The target was a DUF5335 family protein from an unclassified Rubrivirga.

Target sequence: MATRSLDRTDWNDYFDTFSKDRIEGGDVGKAHVRVLSEENGDQVLADWLPLHGLTYDPKDDLFEVAMEGMDHLVNNPTEIHVKDDGDLPSFEVVRKDGDREVIELKK

Starting nanobody sequence: QVQLQESGGGLVQPGGSLRLSCAASGSTSSIRFMGWYRQPPGKQREWVATIFSDGRTYYADSVKGRFAISRDNAKNTVYLQMNDLKPEDTAVYYCNAFAGGRRSWGQGTQVTVSS

This is the structural model for those sequences.
């Protein structure tokens, strides 16, 4: 399946549902997080750390990757894209400065 | 749902210490971990420290050796002991809890490190 953009008004419900159904449900156990920057290239922030949740807080405009060993926030994300071409989706979160964070998932 | 109340912020001299408290109420039995974040003036909110329900603790590099997170299970309260405070530690500090697949945030407490 192709990459699609999530409507901002759906972010909170999408990730709460995903965290409850797929992460707490045991389908997703680890996350790999990279930052893609035109200036700085591809940088790995988290290399398959245990994942506890993906959440979006609309009140404070924060996207959050809750991992064991580190916790990671994206402030004021401008776009979130979903790639649903396998058993587990991957996400691309566009930062306010235009850099992109790619979140890949595995069991 | 979990409600969080921070306290202990204030004005302190460089090199000083403060202890922040975060009291949790509501559906506290489902809390998997709690932590502290901070938002410096004009900057993005950043992670500071996390404590898991099994007692494991983790810290951002910028605070390791100076800050200590702890928990009093009987009071459902998490503490952040901040030592050797520096001007760059000035921020609104937010308590956070992860429970039942959701994050809850407190309203924040101001810490100002200034001479």
């Amino acid at each position: 399946m192709a990459t699609r953009s999530l409507d901002r008004t759906d972010w909170n419900d999408y990730f709460d549902t995903f965290s409850k159904d797929r992460i707490e449900g045991g389908d997703v156990g680890k996350a790999h997080v990279r930052v893609l920057s035109e200036e700085n290239g591809d940088q790995v922030l988290a290399d398959w750390l245990p994942l506890h949740g993906l959440t979006y807080d609309p009140k404070d405009d924060l996207f959050e990757v809750a991992m064991e060993g580190m916790d990671h926030l994206v402030n004021n994300p401008t776009e979130i894209h979903v790639k649903d071409d396998g058993d587990l989706p991957s996400f691309e979160v566009v930062r306010k400065d235009g850099d992109r964070e790619v979140i890949e998932l595995k069991k | 749902q979990v409600q969080l109340q921070e306290s202990g912020g204030g004005l302190v001299q460089p090199g000083g210490s403060l202890r922040l408290s975060c009291a949790a109420s509501g559906s506290t039995s489902s809390i998997r971990f709690m932590g502290w974040y901070r938002q410096p003036p004009g900057k993005q909110r950043e992670w500071v420290a996390t404590i898991f329900s099994d007692g494991r603790t983790y810290y951002a590099d910028s605070v390791k050796g100076r800050f200590a997170i702890s928990r009093d299970n009987a009071k459902n309260t998490v503490y952040l002991q901040m030592n050797d405070l520096k001007p760059e530690d000035t921020a609104v500090y937010y308590c956070n809890a992860f429970a039942g697949g959701r994050r809850s945030w407190g309203q924040g407490t101001q810490v100002t490190v200034s001479s």

All structures and binding outcomes here were predicted by computation, and none was measured.

The first mutant combined two binder replacements, Phe33 to His in CDR1 and Arg102 to Lys in CDR3 (numbered sequentially along the chain). Phe33 had rested against target His52, and Arg102 had formed a salt bridge with target Asp16. The mutant was predicted to bind worse than the starting design, which remained the reference, meaning the best design so far. No reliable pose emerged, and the pair alone could not show which replacement was responsible.

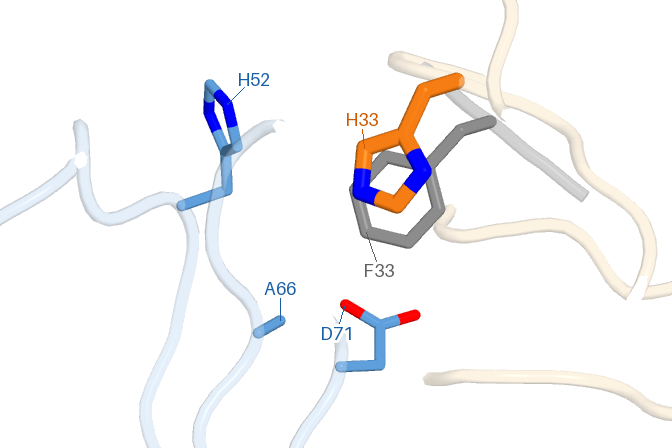
Phe33 to His near target His52, Ala66 and Asp71, with the old side chain gray, the new one orange and target residues blue. In every panel, a dashed line is a polar contact in that particular model; the discussion ignores those that don't recur across predictions.

Gly100 to Arg altered a CDR3 residue that had only grazed target Glu24. Predicted affinity stayed about level, and the reference was kept. The arginine's backbone hydrogen-bonded to Glu24, but binder Arg32 lost its packing on target His52, so the changes may have cancelled.

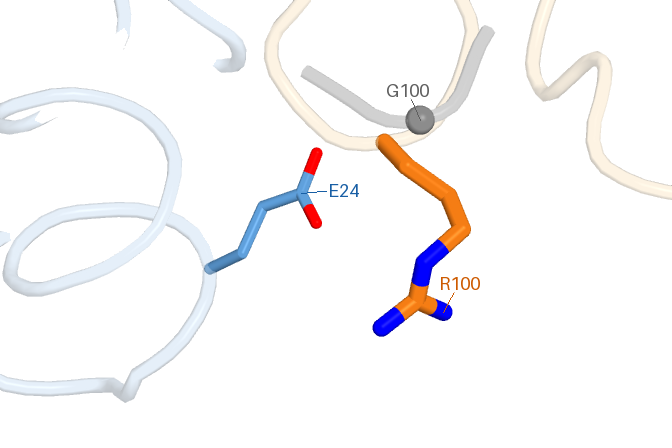
Gly100 to Arg beside target Glu24.

Arg103 to Phe changed a CDR3 residue that had packed against target Glu64 and formed salt bridges with it and Asp71. The computed outcome for target engagement was a loss. The mutant could not be placed with confidence, but an uncharged ring was plausibly a poor partner for these carboxylates.

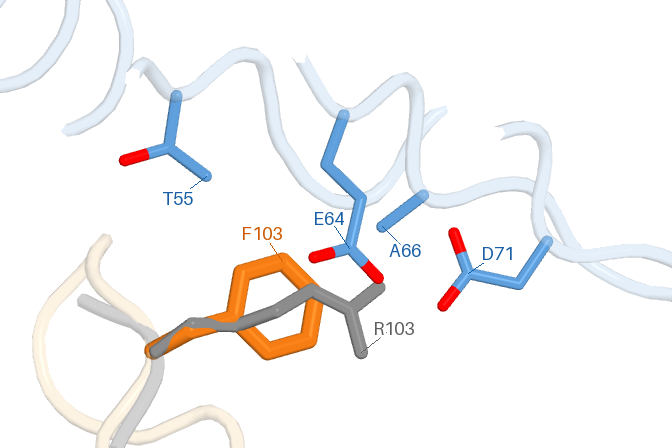
Arg103 to Phe among target Thr55, Glu64, Ala66 and Asp71.

Phe33 to Tyr added a hydroxyl to the ring lying against target His52. With this replacement, recognition of the target was expected to deteriorate. The binding geometry was uncertain, leaving no contacts to explain the result, though the site may have lacked room for a polar tip.

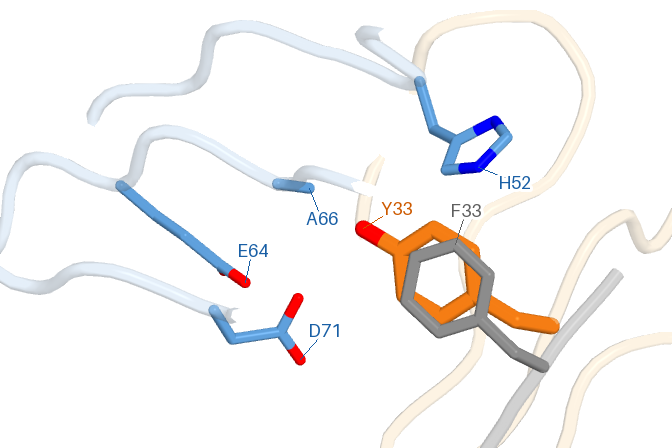
Phe33 to Tyr near target His52, Glu64, Ala66 and Asp71.

Phe33 to His, now on its own, changed the same contact with target His52. It was a predicted setback, again without a trustworthy pose. Histidine thus did harm without the accompanying lysine, and together with the tyrosine result this suggested a preference for a nonpolar ring.

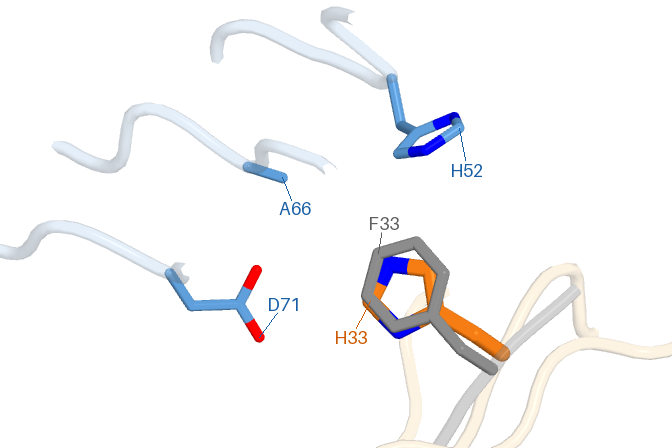
Phe33 to His with target His52, Ala66 and Asp71.

Phe98 to Leu replaced a CDR3 ring that had covered His52 and Gly53 on a target strand. Modelled affinity decreased relative to the reference. No dependable pose was found, but glycine leaves a strand's surface exposed, and a flat ring may have covered it better than a branched chain.

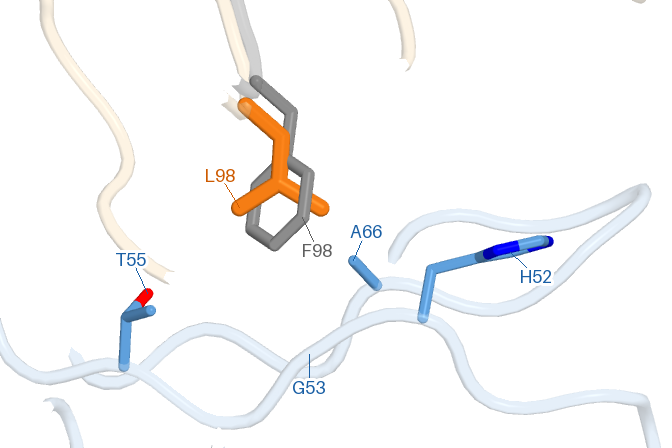
Phe98 to Leu beside target His52, Gly53, Thr55 and Ala66.

Tyr58 to Asn shortened a CDR2 residue that had leaned on the target loop at Glu68 and Gly69. The target was predicted to be bound less well than by the reference. The mutant's placement was unresolved, so lost aromatic packing was only a possible cause.

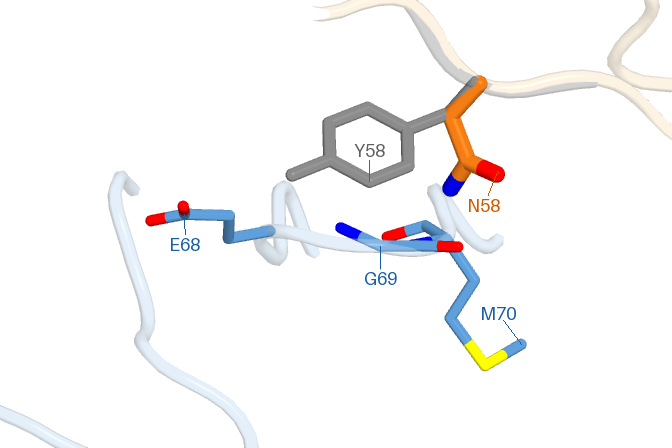
Tyr58 to Asn, laid onto the earlier design's pose, with target Glu68, Gly69 and Met70.

Phe52 to Tyr extended a binder CDR2 ring that had contacted target His52 and Glu68. Predicted affinity rose, and this mutant became the reference. The tyrosine kept that packing and added a hydrogen bond to the backbone of target Met67. The hydroxyl probably helped because it found a polar partner without disturbing the ring's contacts.

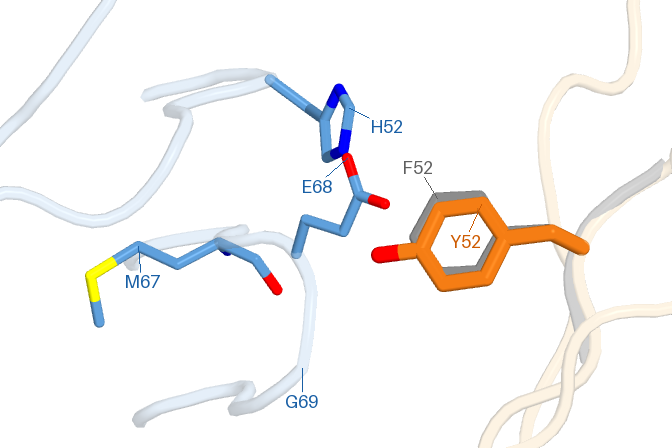
Binder Phe52 to Tyr among target His52, Met67, Glu68 and Gly69.

Gly101 to Tyr placed a side chain at a CDR3 position whose backbone had hydrogen-bonded to target Glu24. The computed outcome was a large improvement in engagement, and the replacement was carried forward. In place of that bond, the tyrosine lay against Asp16, Ser19 and Lys20 on a target helix. It likely buried surface that glycine could not reach, since even polar residues offer carbon atoms for a ring to rest on.

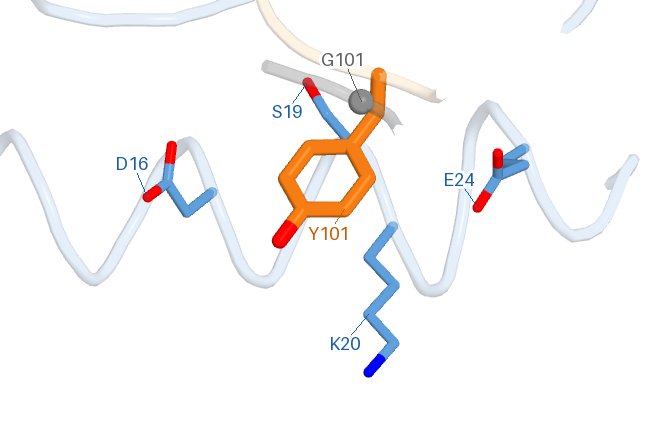
Gly101 to Tyr with target Asp16, Ser19, Lys20 and Glu24.

Arg103 to His changed the residue that, in this reference, packed against target Glu64 and formed a salt bridge with Asp71. Recognition was expected to worsen, so arginine stayed. Histidine hydrogen-bonded to Glu64 and touched both it and target Ala66, but the salt bridge was gone. A shorter, mostly neutral side chain apparently served this acidic patch less well.

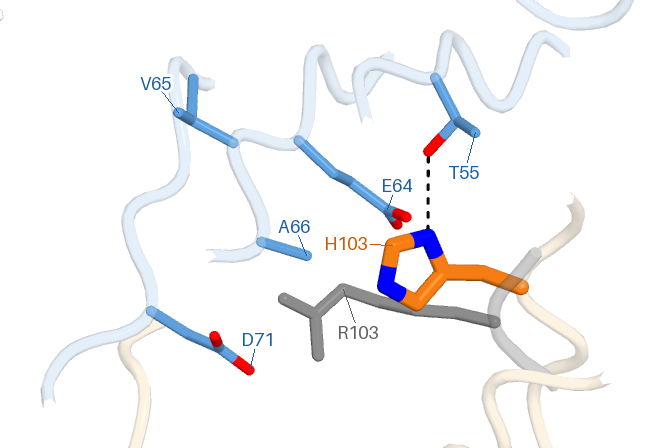
Arg103 to His near target Glu64, Ala66 and Asp71.

Thr28 to Ile in CDR1 came together with Gly100 to Ala in CDR3. Thr28 had made no lasting target contact, and Gly100 had just brushed target Glu24. The pair was a predicted improvement, and both entered the reference. Ile28 still lacked a steady contact and Ala100 still hardly reached Glu24, so the contacts did not explain the gain, and neither replacement could be credited alone.

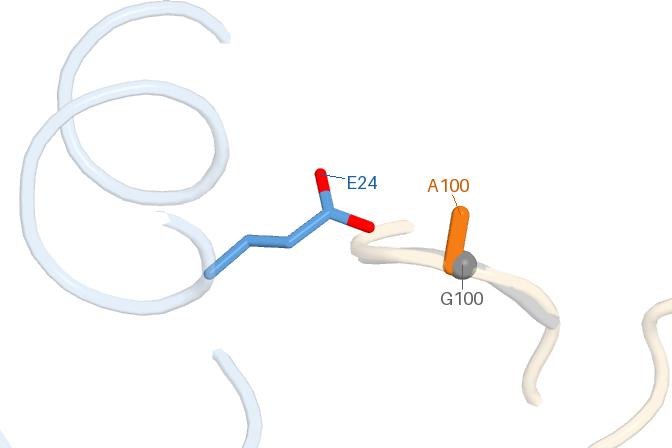
Gly100 to Ala beside target Glu24.

Tyr58 to Asn was next paired with Arg103 to Lys. Tyr58 had hydrogen-bonded to target Glu68 and rested on Glu68 and Gly69, while Arg103 had formed salt bridges with target Glu64 and Asp71. Modelled affinity decreased sharply against the reference. Lysine preserved the salt bridges, but asparagine touched only Gly69, and hydrogen bonds shifted or vanished elsewhere. Losing Glu68 was a plausible contributor, given the earlier Asn58 result, although lysine was never tested alone.

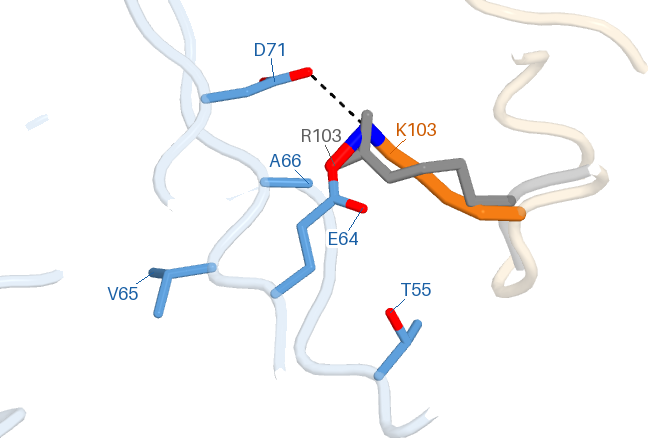
Arg103 to Lys near target Glu64, Ala66 and Asp71.

Binder Tyr52 to Arg removed a ring that by now hydrogen-bonded to target His52 and packed against His52 and Glu68. Binding was predicted to be far worse than with the reference. Arginine kept a hydrogen bond to His52 and gained a salt bridge with Glu68, but no longer packed on the histidine. The new charge pair seemingly could not make up for the aromatic contact.

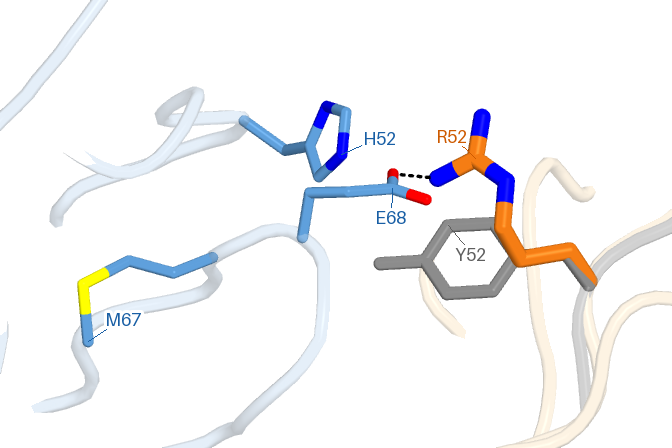
Binder Tyr52 to Arg with target His52, Met67 and Glu68.

Phe98 to Tyr put a hydroxyl on the ring covering target His52, Gly53 and Ala66. Computed affinity fell steeply. The tyrosine hydrogen-bonded to the His52 backbone but lost Ala66, while binder Tyr52 lost its bond to His52 and binder Trp105 its packing on target Leu73. Although other contacts appeared, accommodating the hydroxyl may have shifted the binder out of its better fit.

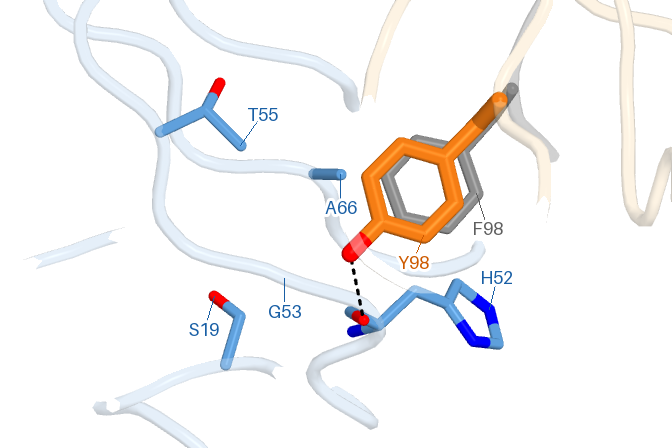
Phe98 to Tyr near target His52, Gly53, Thr55 and Ala66.

Arg32 to Lys altered a CDR1 residue that had hydrogen-bonded to target His52. The predicted outcome was essentially no change in engagement, and the reference stood. Lysine scarcely reached His52, which suggested that the bond had contributed little.

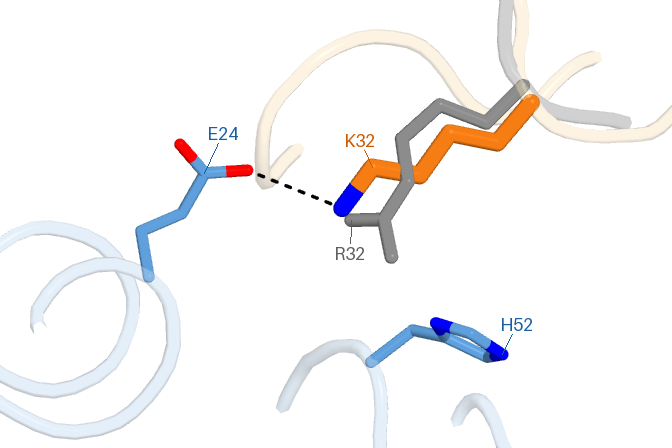
Arg32 to Lys with target Glu24 and His52.

Tyr101 to Ser removed the ring lying on target Asp16, Ser19 and Lys20. Recognition was expected to deteriorate greatly. Serine touched Ser19 and target Glu24 and hydrogen-bonded to the latter, but left Asp16 and Lys20 uncovered. Broad packing on the helix appeared to matter more than these polar bonds.

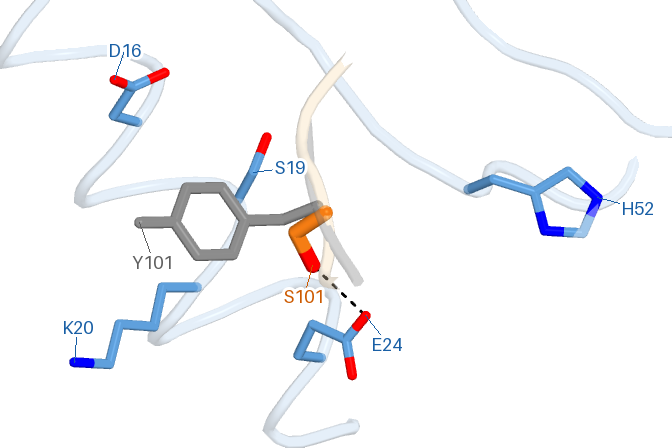
Tyr101 to Ser near target Asp16, Ser19, Lys20 and Glu24.

Arg32 to Leu exchanged a hydrogen-bond partner of target His52 for a nonpolar side chain. It was predicted to make little difference and was not kept. Leucine packed against His52, binder Phe33 moved from His52 to target Ala66, and some polar contacts were lost elsewhere. The new packing may have offset those losses at an apparently tolerant position.

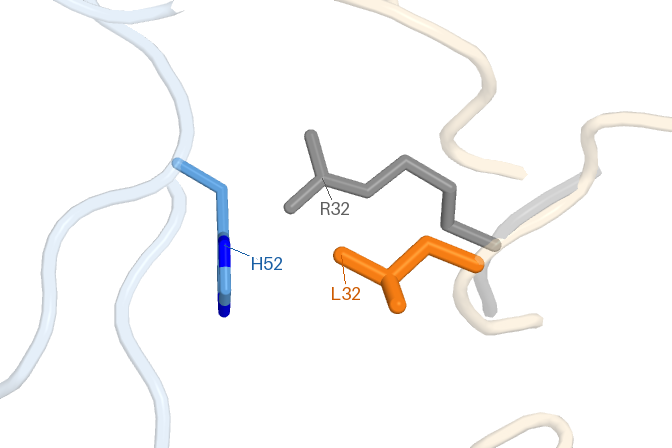
Arg32 to Leu beside target His52.

Tyr101 to Gly restored the starting residue in place of the ring on target Asp16, Ser19 and Lys20. Modelled affinity decreased greatly relative to the reference. The backbone bond to target Glu24 returned, but the packing disappeared, supporting the inference drawn from serine that the ring's coverage mattered.

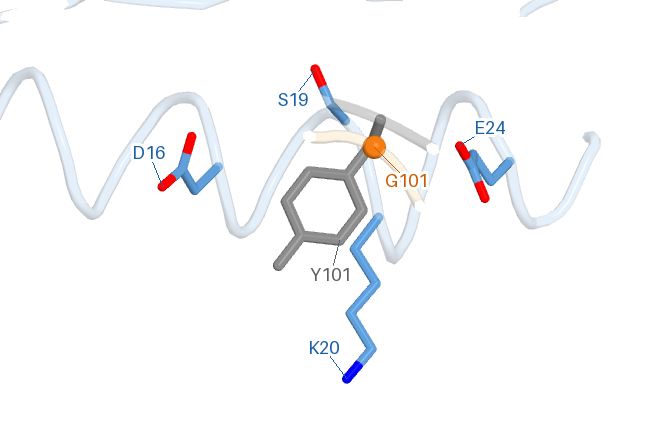
Tyr101 to Gly with target Asp16, Ser19, Lys20 and Glu24.

The best design overall carried Thr28 to Ile, Phe52 to Tyr, Gly100 to Ala and Gly101 to Tyr. It was predicted to bind far better than the starting nanobody, with a confidently modelled interface.

Final sequence: QVQLQESGGGLVQPGGSLRLSCAASGSISSIRFMGWYRQPPGKQREWVATIYSDGRTYYADSVKGRFAISRDNAKNTVYLQMNDLKPEDTAVYYCNAFAAYRRSWGQGTQVTVSS

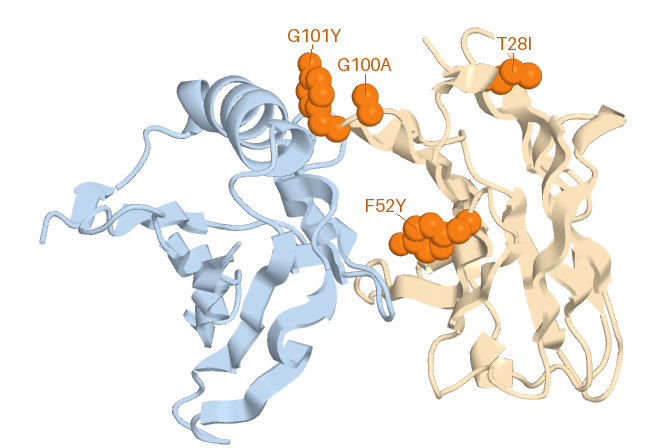
The whole final complex, with the target pale blue, the binder pale orange and the side chains that differ from the start as orange spheres.

Against this target, the predictions favored aromatic packing supported by complementary charge. In the binder, that meant Tyr101 on the target helix, Tyr52 and Tyr58 around target Glu68, and Phe33 and Phe98 against target His52. Binder position 103 did best with arginine facing target Glu64 and Asp71, whereas position 32 accepted lysine or leucine. Ile28 and Ala100 were favored as a pair, for unexplained reasons.

The final model also paired binder Arg45, Arg56 and Arg102 with target Asp60, Glu68 and Asp16, respectively, and set framework Tyr37, Trp47 and Trp105 against the target patch of Leu62, Met70, Asp71 and Leu73. None of these binder residues was tested individually.

The predictions disfavored shrinking the rings at binder positions 58, 98 and 101, adding polarity at 33 or 98, putting arginine at 52, and removing the positive charge at 103. A new hydrogen bond or salt bridge did not compensate for lost ring packing, and an added hydroxyl was favored only where the ring kept its contacts.